The starting design is an 87-residue minibinder that lays its third and fourth helices against the chemotaxis protein CheX from a Gammaproteobacteria bacterium.

Target sequence: MINEQELSVFVESALEFFYKNTGIAASMDEPRIELIDPPIRDVVGLIEISGVAKGFVYTTAKREDITHLLNAMGEKEVDGFMIQDIVGELASIISSNARHKFGDKFKVSVPKILVPGGRKVMETSLTVLVLPIRWRSAVFEVVIGVELDHQEMSHEQHIE

Starting binder sequence: ETERARRLRGFDYDRFYGEPVPETLEELLANYLELFAVVQEAAAYAREPVDDPDEAARRRALLLEATRAANDVLRSLGKRWNERQAQ

Predicted starting complex, target first:
């Protein structure tokens, strides 16, 4: 089962990204469970999780919100490669911190950057947690879809 | 019907309400993780094909009840994460 410390890595990694790159703290709007239509905006940074739990974490934002971030970082003219690159950096930080924190417990993929055009990017059967991260007027959503392990109820104490 | 169906129909949501005791971030996360597991089980139950529309409605109601409880805890979690960030 994914625990409190493991869930916090995803939240803190996303918040850290904005402060490190801009000196301006992000905040979290109301998190929610999404059952049917997880948010998919213009760009997605997808991280796949395997090991003791299976699932994904992804980040997503609208091009205009990504552009606002890039402008604050000093980019006057923003193109599609820059937009994909900065979403990739956010996903990379999340992936790196997860690998560091979890070691052998989880395997965490390298990020995959997608420009879905309104298409579904992962299985819709998983219940997801949506963390809307607000930085100034921009919103970046972190979406977590991890299956919980039911083994805890039939746990073997210690067998020698 | 399975142990899943019995567990979902008998789940005690009241222990997540009405406590005047302040909750820490750790306690809120533990409550959330427990409720999220219920949401996942209820979602799987609601997705199973069923011919009886009354039974389908009951399963959707179980899912909505679990989801509402989890979202109430998430609201508190969001506030506590923001408070920790402001330190």
């Amino acid at each position: 089962m994914i625990n409190e410390q493991e869930l916090s890595v995803f939240v803190e990694s996303a918040l850290e990204f904005f402060y490190k790159n801009t000196g301006i703290a992000a905040s979290m709007d109301e998190p929610r469970i999404e059952l049917i239509d997880p948010p998919i905006r213009d760009v997605v940074g997808l991280i796949e999780i395997s090991g003791v739990a299976k699932g994904f974490v992804y980040t997503t934002a609208k091009r205009e919100d990504i552009t606002h971030l890039l402008n604050a970082m000093g980019e006057k003219e923003v193109d599609g490669f820059m937009i994909q690159d900065i979403v990739g950096e956010l996903a990379s930080i999340i992936s790196s911190n997860a690998r560091h924190k979890f070691g052998d417990k989880f395997k965490v993929s390298v990020p995959k950057i997608l420009v879905p055009g309104g298409r579904k990017v992962m299985e819709t059967s998983l219940t997801v947690l949506v963390l809307p991260i607000r930085w100034r007027s921009a919103v970046f959503e972190v979406v977590i879809g991890v299956e919980l392990d039911h083994q805890e109820m039939s746990h073997e104490q210690h067998i020698e | 019907e399975t142990e899943r169906a019995r567990r979902l129909r008998g789940f005690d949501y009241d222990r997540f309400y009405g406590e005047p005791v302040p909750e820490t971030l750790e306690e809120l996360l533990a409550n959330y993780l427990e409720l999220f597991a219920v949401v996942q089980e209820a979602a799987a139950y609601a997705r199973e094909p069923v011919d009886d529309p009354d039974e389908a409605a009951r399963r959707r109601a179980l899912l909505l009840e679990a989801t509402r409880a989890a979202n109430d805890v998430l609201r508190s979690l969001g506030k506590r994460w923001n408070e920790r960030q402001a330190q």

From the binder's third helix, Leu29 meets target Glu4, while Tyr32, Phe36 and Val39 gather around target Ile33. From the fourth, Leu63 and Thr67 rest on target Leu35, Leu74 covers target Pro31 to Ile33, and Asn71 and Asn82 hydrogen-bond to the backbone of target Ile33 and Met28, respectively.

All structures and binding outcomes here come from a computer model, and none is measured. Each variant is built on, and compared with, the best design so far, called the incumbent. Substitutions always refer to the binder.

What does F36Q do in the third helix? Predicted binding is improved, and this variant becomes the incumbent. Phe36 lay against target Ile33, Thr127 and Leu148. Glutamine gives up Ile33, keeps Leu148 and hydrogen-bonds to Thr127, as binder Gln40 now does too. Pairing amides with the threonine may account for the gain.

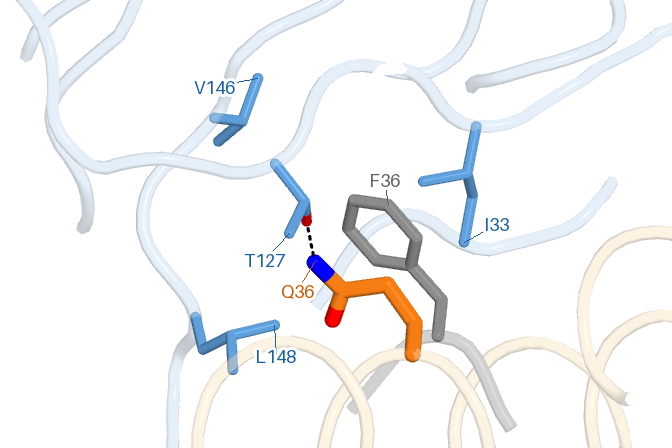
F36Q with target Ile33, Thr127, Val146 and Leu148, showing the old side chain in gray, the new one in orange and target residues in blue. Each close-up shows one of several predicted models, with close polar atoms joined by dashes; some don't hold up in repeat predictions, and the text doesn't count them.

How does N71I, in the fourth helix, fare? It scores far below the incumbent. Asn71 touches target Arg32 and hydrogen-bonds to the backbone of Ile33, a bond that isoleucine's side chain cannot make. Losing it is a plausible cause, though the model finds no reliable placement for this variant.

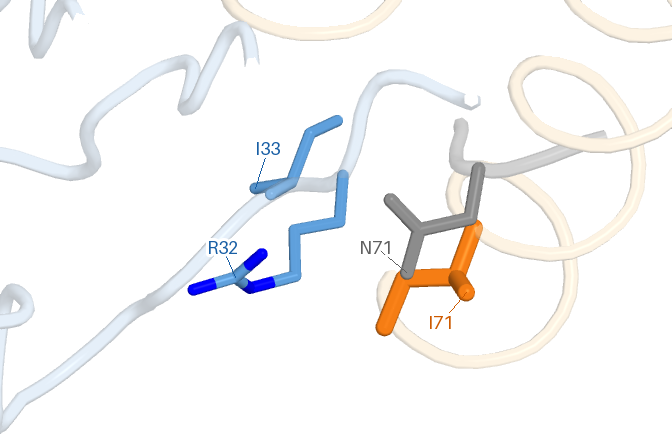
N71I with target Arg32 and Ile33.

What happens with Q36W? The modelled interaction gets weaker, so Gln36 stays. Tryptophan trades the Thr127 hydrogen bond and Leu148 contact for target Met1, Ile33, Val128 and Leu129, while binder Tyr32 loses Ile33. The bulky ring may gain its contacts at its neighbour's expense.

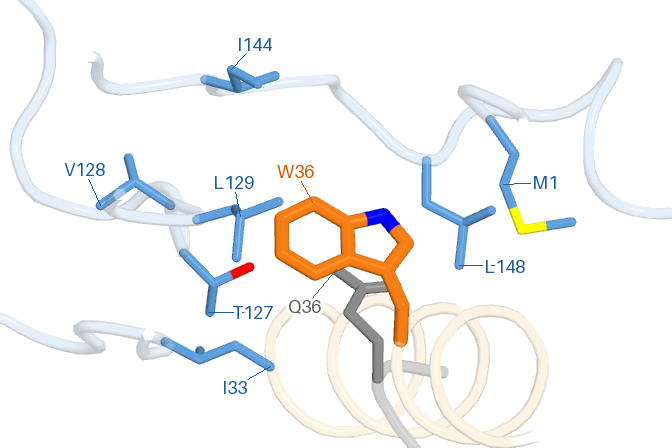
Q36W with target Met1, Ile33, Thr127, Val128, Leu129, Ile144 and Leu148.

And G78F, in the fourth helix? This variant is much less likely to bind, by the model. Gly78 only grazes target Met28 and Pro31, whereas phenylalanine presses along the loop from Met28 to Pro31. The binder shifts, Asn82 loses its bond to the Met28 backbone, and Gln40 switches from target Thr127 to the Val146 backbone. Glycine probably leaves room that the loop needs.

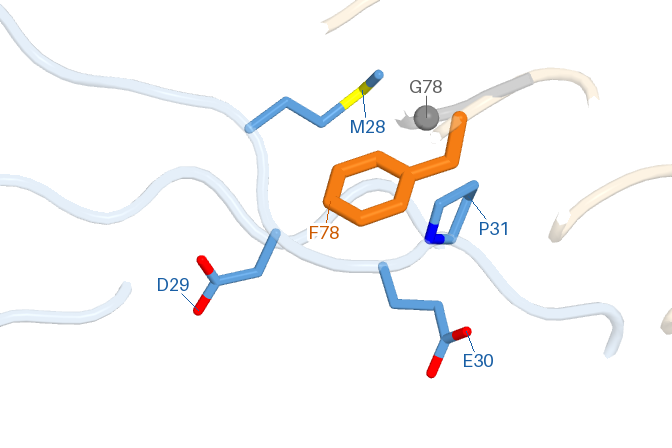
G78F with target Met28, Asp29, Glu30 and Pro31.

Where does L33A lead? It scores above the incumbent and replaces it. Binder Leu33 was only brushing target Ile2, and alanine settles against Met1. A small, helix-friendly residue may accommodate the target's N-terminus more easily.

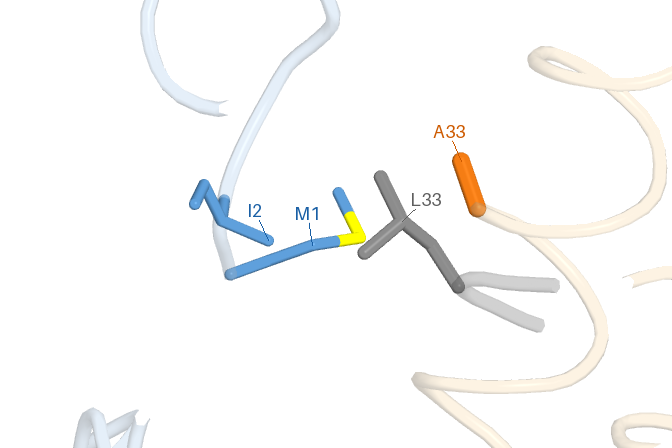
L33A with target Met1 and Ile2.

What comes of Q36F/R84K? Predicted binding is greatly improved, and both substitutions are carried forward. Gln36 by now rests on target Met1, while the restored phenylalanine nestles among Ile33, Thr127, Val128, Leu129 and Ile144. Arg84 hardly reached target Glu4, and lysine has no lasting contact. The binder shifts, bringing Leu25 onto target Glu12, Leu29 onto Ser8 and Glu26 near the like-charged Glu4, while Arg75 loses its salt bridge to target Glu30.

Burying the ring is an appealing explanation, but neither substitution is isolated. Glutamine was favored here earlier, so phenylalanine's value may depend on Ala33, Lys84 or the new pose.

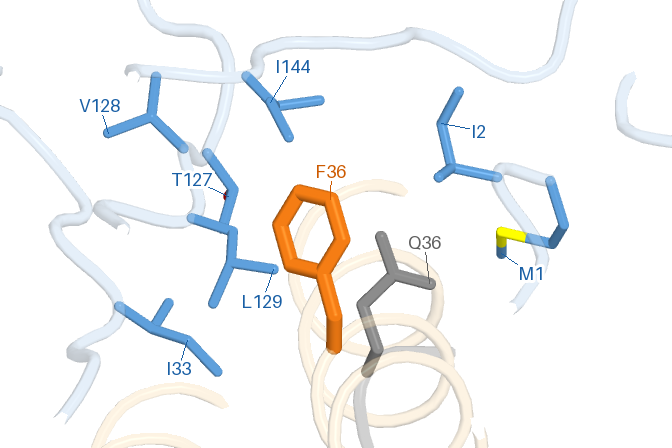
Q36F with target Met1, Ile2, Ile33, Thr127, Val128, Leu129 and Ile144.

How does N71F compare? Predicted binding is sharply reduced, and Asn71 stays. The ring lies on target Arg32 but forfeits both the packing and the backbone bond at Ile33, and binder Leu74 loses Arg32. Both hydrophobic replacements tried here do badly, suggesting that this strand edge needs a hydrogen-bonding partner.

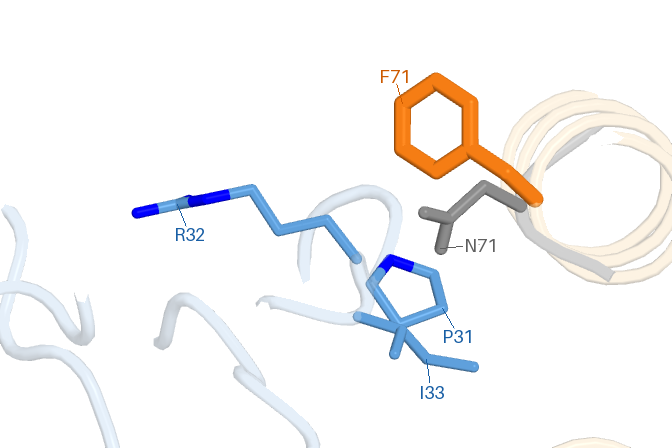
N71F with target Pro31, Arg32 and Ile33.

What about L29N/L35E, both in the third helix? The pair scores far below the incumbent. Leu29 spans target Glu4, Leu7, Ser8, Val11 and Met28, but asparagine keeps only Glu4, adding a hydrogen bond. Binder Leu35 skimmed target Ile33, and glutamate finds no steady partner. The pose moves and binder Leu25 leaves target Glu12. Lost hydrophobic cover at position 29 could be responsible, but so could the new charge at 35.

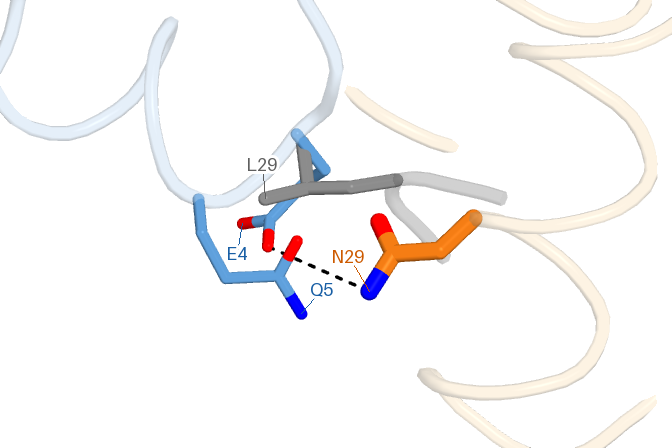
L29N with target Glu4 and Gln5, with the old binder laid onto the new pose.

What does L29F bring? Predicted binding is essentially unchanged, so the incumbent keeps leucine. Phenylalanine covers the same surface and also reaches target Glu12, while binder Tyr32 loses target Met28. Either hydrophobic side chain seems to suit the site.

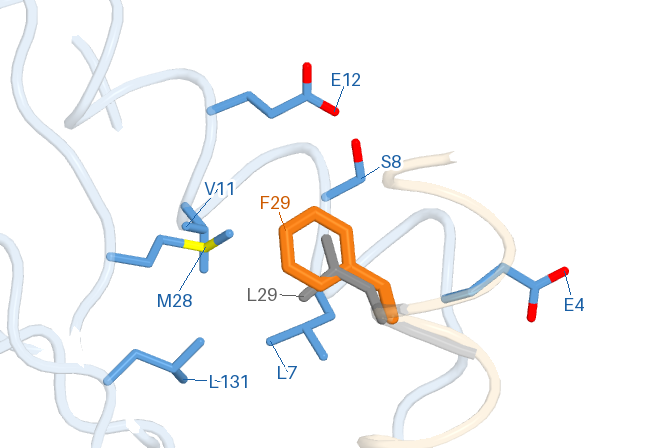
L29F with target Glu4, Leu7, Ser8, Val11, Glu12, Met28 and Leu131.

How does the model judge L35F/L74P? The modelled interaction gets much weaker. Phe35 sits more fully on target Ile33 than leucine did, but Pro74 keeps only Ile33 from Leu74's hold on Pro31 to Ile33. Binder Leu63 and Thr67 also leave target Leu35. Proline lacks the backbone NH a helix needs and may distort the fourth helix, though the pairing leaves the cause uncertain.

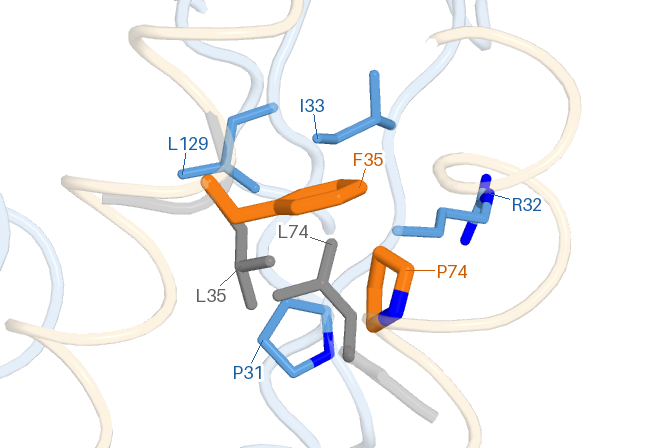
L35F/L74P with target Pro31, Arg32, Ile33 and Leu129.

What is the effect of A44H, in the third helix? It scores about level with the incumbent and is not kept. Alanine has no regular target contact and histidine only grazes target His150, so this position appears peripheral.

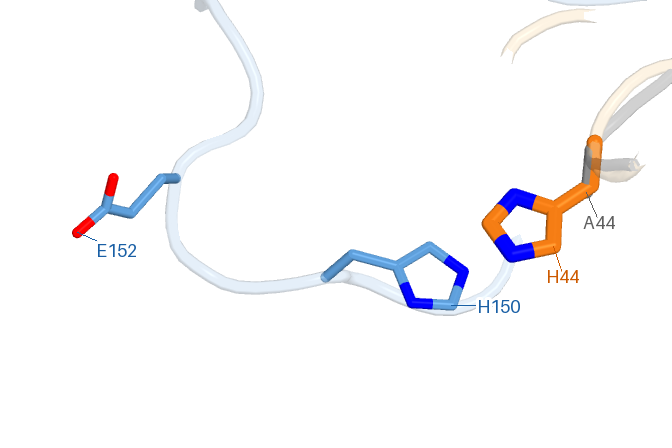
A44H with target His150 and Glu152.

And E41D, on the same helix? Predicted binding is about the same, and Glu41 remains. Both acids merely brush target Met1, so shortening the side chain while keeping its charge alters little.

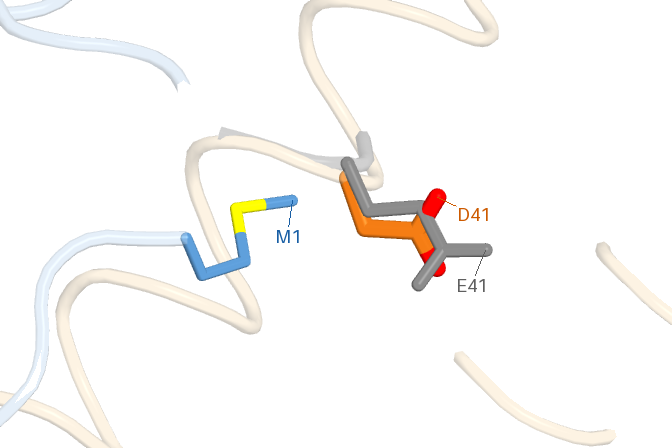
E41D with target Met1.

What follows from A43V? The variant is about as likely to bind, by the model, and alanine is retained. Ala43 just reaches target Thr127, and valine adds a faint touch on Leu35, probably burying too little to matter.

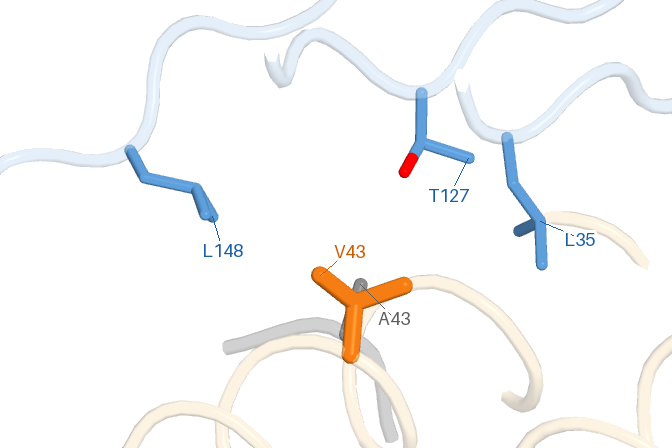
A43V with target Leu35, Thr127 and Leu148.

How does V39Y/N82Q turn out? Predicted binding is greatly reduced, and neither substitution is kept. Tyrosine extends Val39's contact with target Ile33 to Leu35 and Thr127. The longer Gln82 bonds to target Asp29 instead of the Met28 backbone, and binder Leu29 loses target Glu4. Crowding at 39, the redirected bond at 82, or both could be the cause.

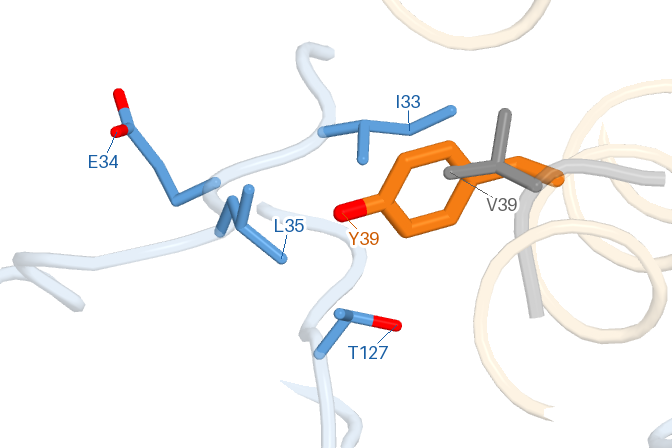
V39Y with target Ile33, Glu34, Leu35 and Thr127.

What happens with Y32F, in the third helix? The modelled interaction holds roughly steady, and tyrosine stays. Both rings lie on target Met28 and Pro31, with phenylalanine also meeting Leu131. The hydroxyl therefore looks dispensable.

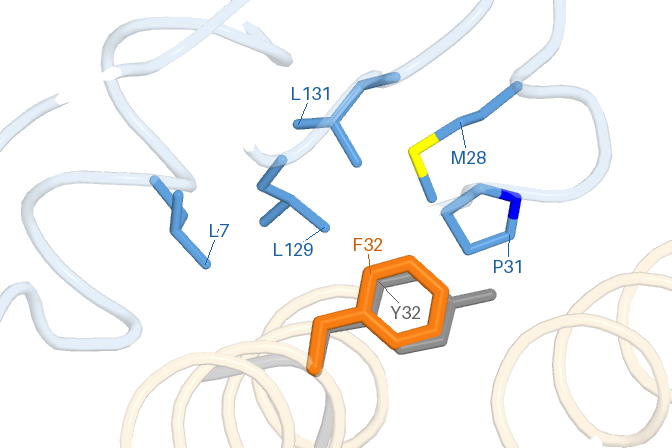
Y32F with target Leu7, Met28, Pro31, Leu129 and Leu131.

What does L64F do in the fourth helix? Predicted binding is largely unchanged, and leucine is kept. Phenylalanine turns a glancing touch on target Leu35 into real packing, while distant binder Leu25 loses target Glu12. The contacts do not show whether these effects offset each other.

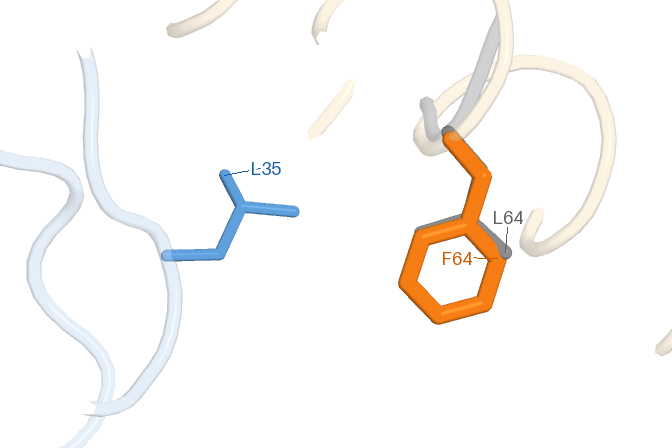
L64F with target Leu35.

The best design overall is the incumbent left by Q36F/R84K. With Phe36 restored, it differs from the start only by L33A/R84K, yet it scores far above it and its interface is confidently modelled.

Final binder sequence: ETERARRLRGFDYDRFYGEPVPETLEELLANYAELFAVVQEAAAYAREPVDDPDEAARRRALLLEATRAANDVLRSLGKRWNEKQAQ

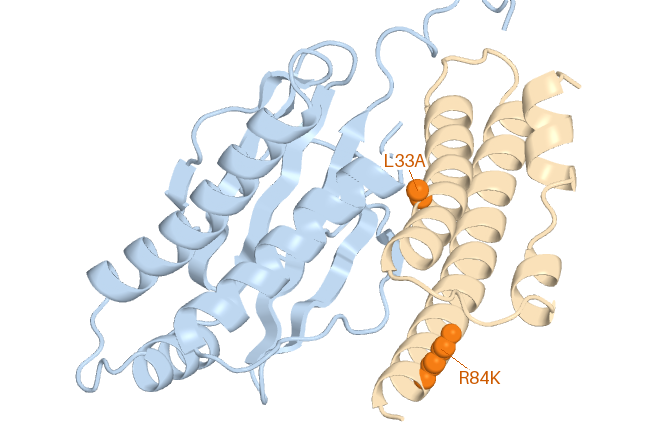
The whole final complex, with the target pale blue, the binder pale orange and the side chains that differ from the start as orange spheres.

The predictions favor a binder that combines hydrophobic cover with hydrogen bonds to the CheX backbone. They support leucine or phenylalanine at binder position 29 against the target's first helix, and an aromatic ring at 32 over target Met28 and Pro31. In the final pose, Phe36 fills the patch around target Ile33, Leu129 and Ile144, while Leu74 covers target Pro31 to Ile33. Asn71 has the clearest support as a backbone partner, and Asn82 and Gln40 make similar bonds to target Met28 and Val146. Small residues are preferred at binder positions 33 and 78, whereas the substitutions tried at 41, 43, 44 and 64 matter little.

The predictions argue against hydrophobic replacements for Asn71, a ring at 78 and tryptophan at 36. L29N/L35E, L35F/L74P and V39Y/N82Q are also disfavored, though only as pairs. Extra contact alone is a poor guide on this target, especially when it comes at the cost of a hydrogen bond to the backbone.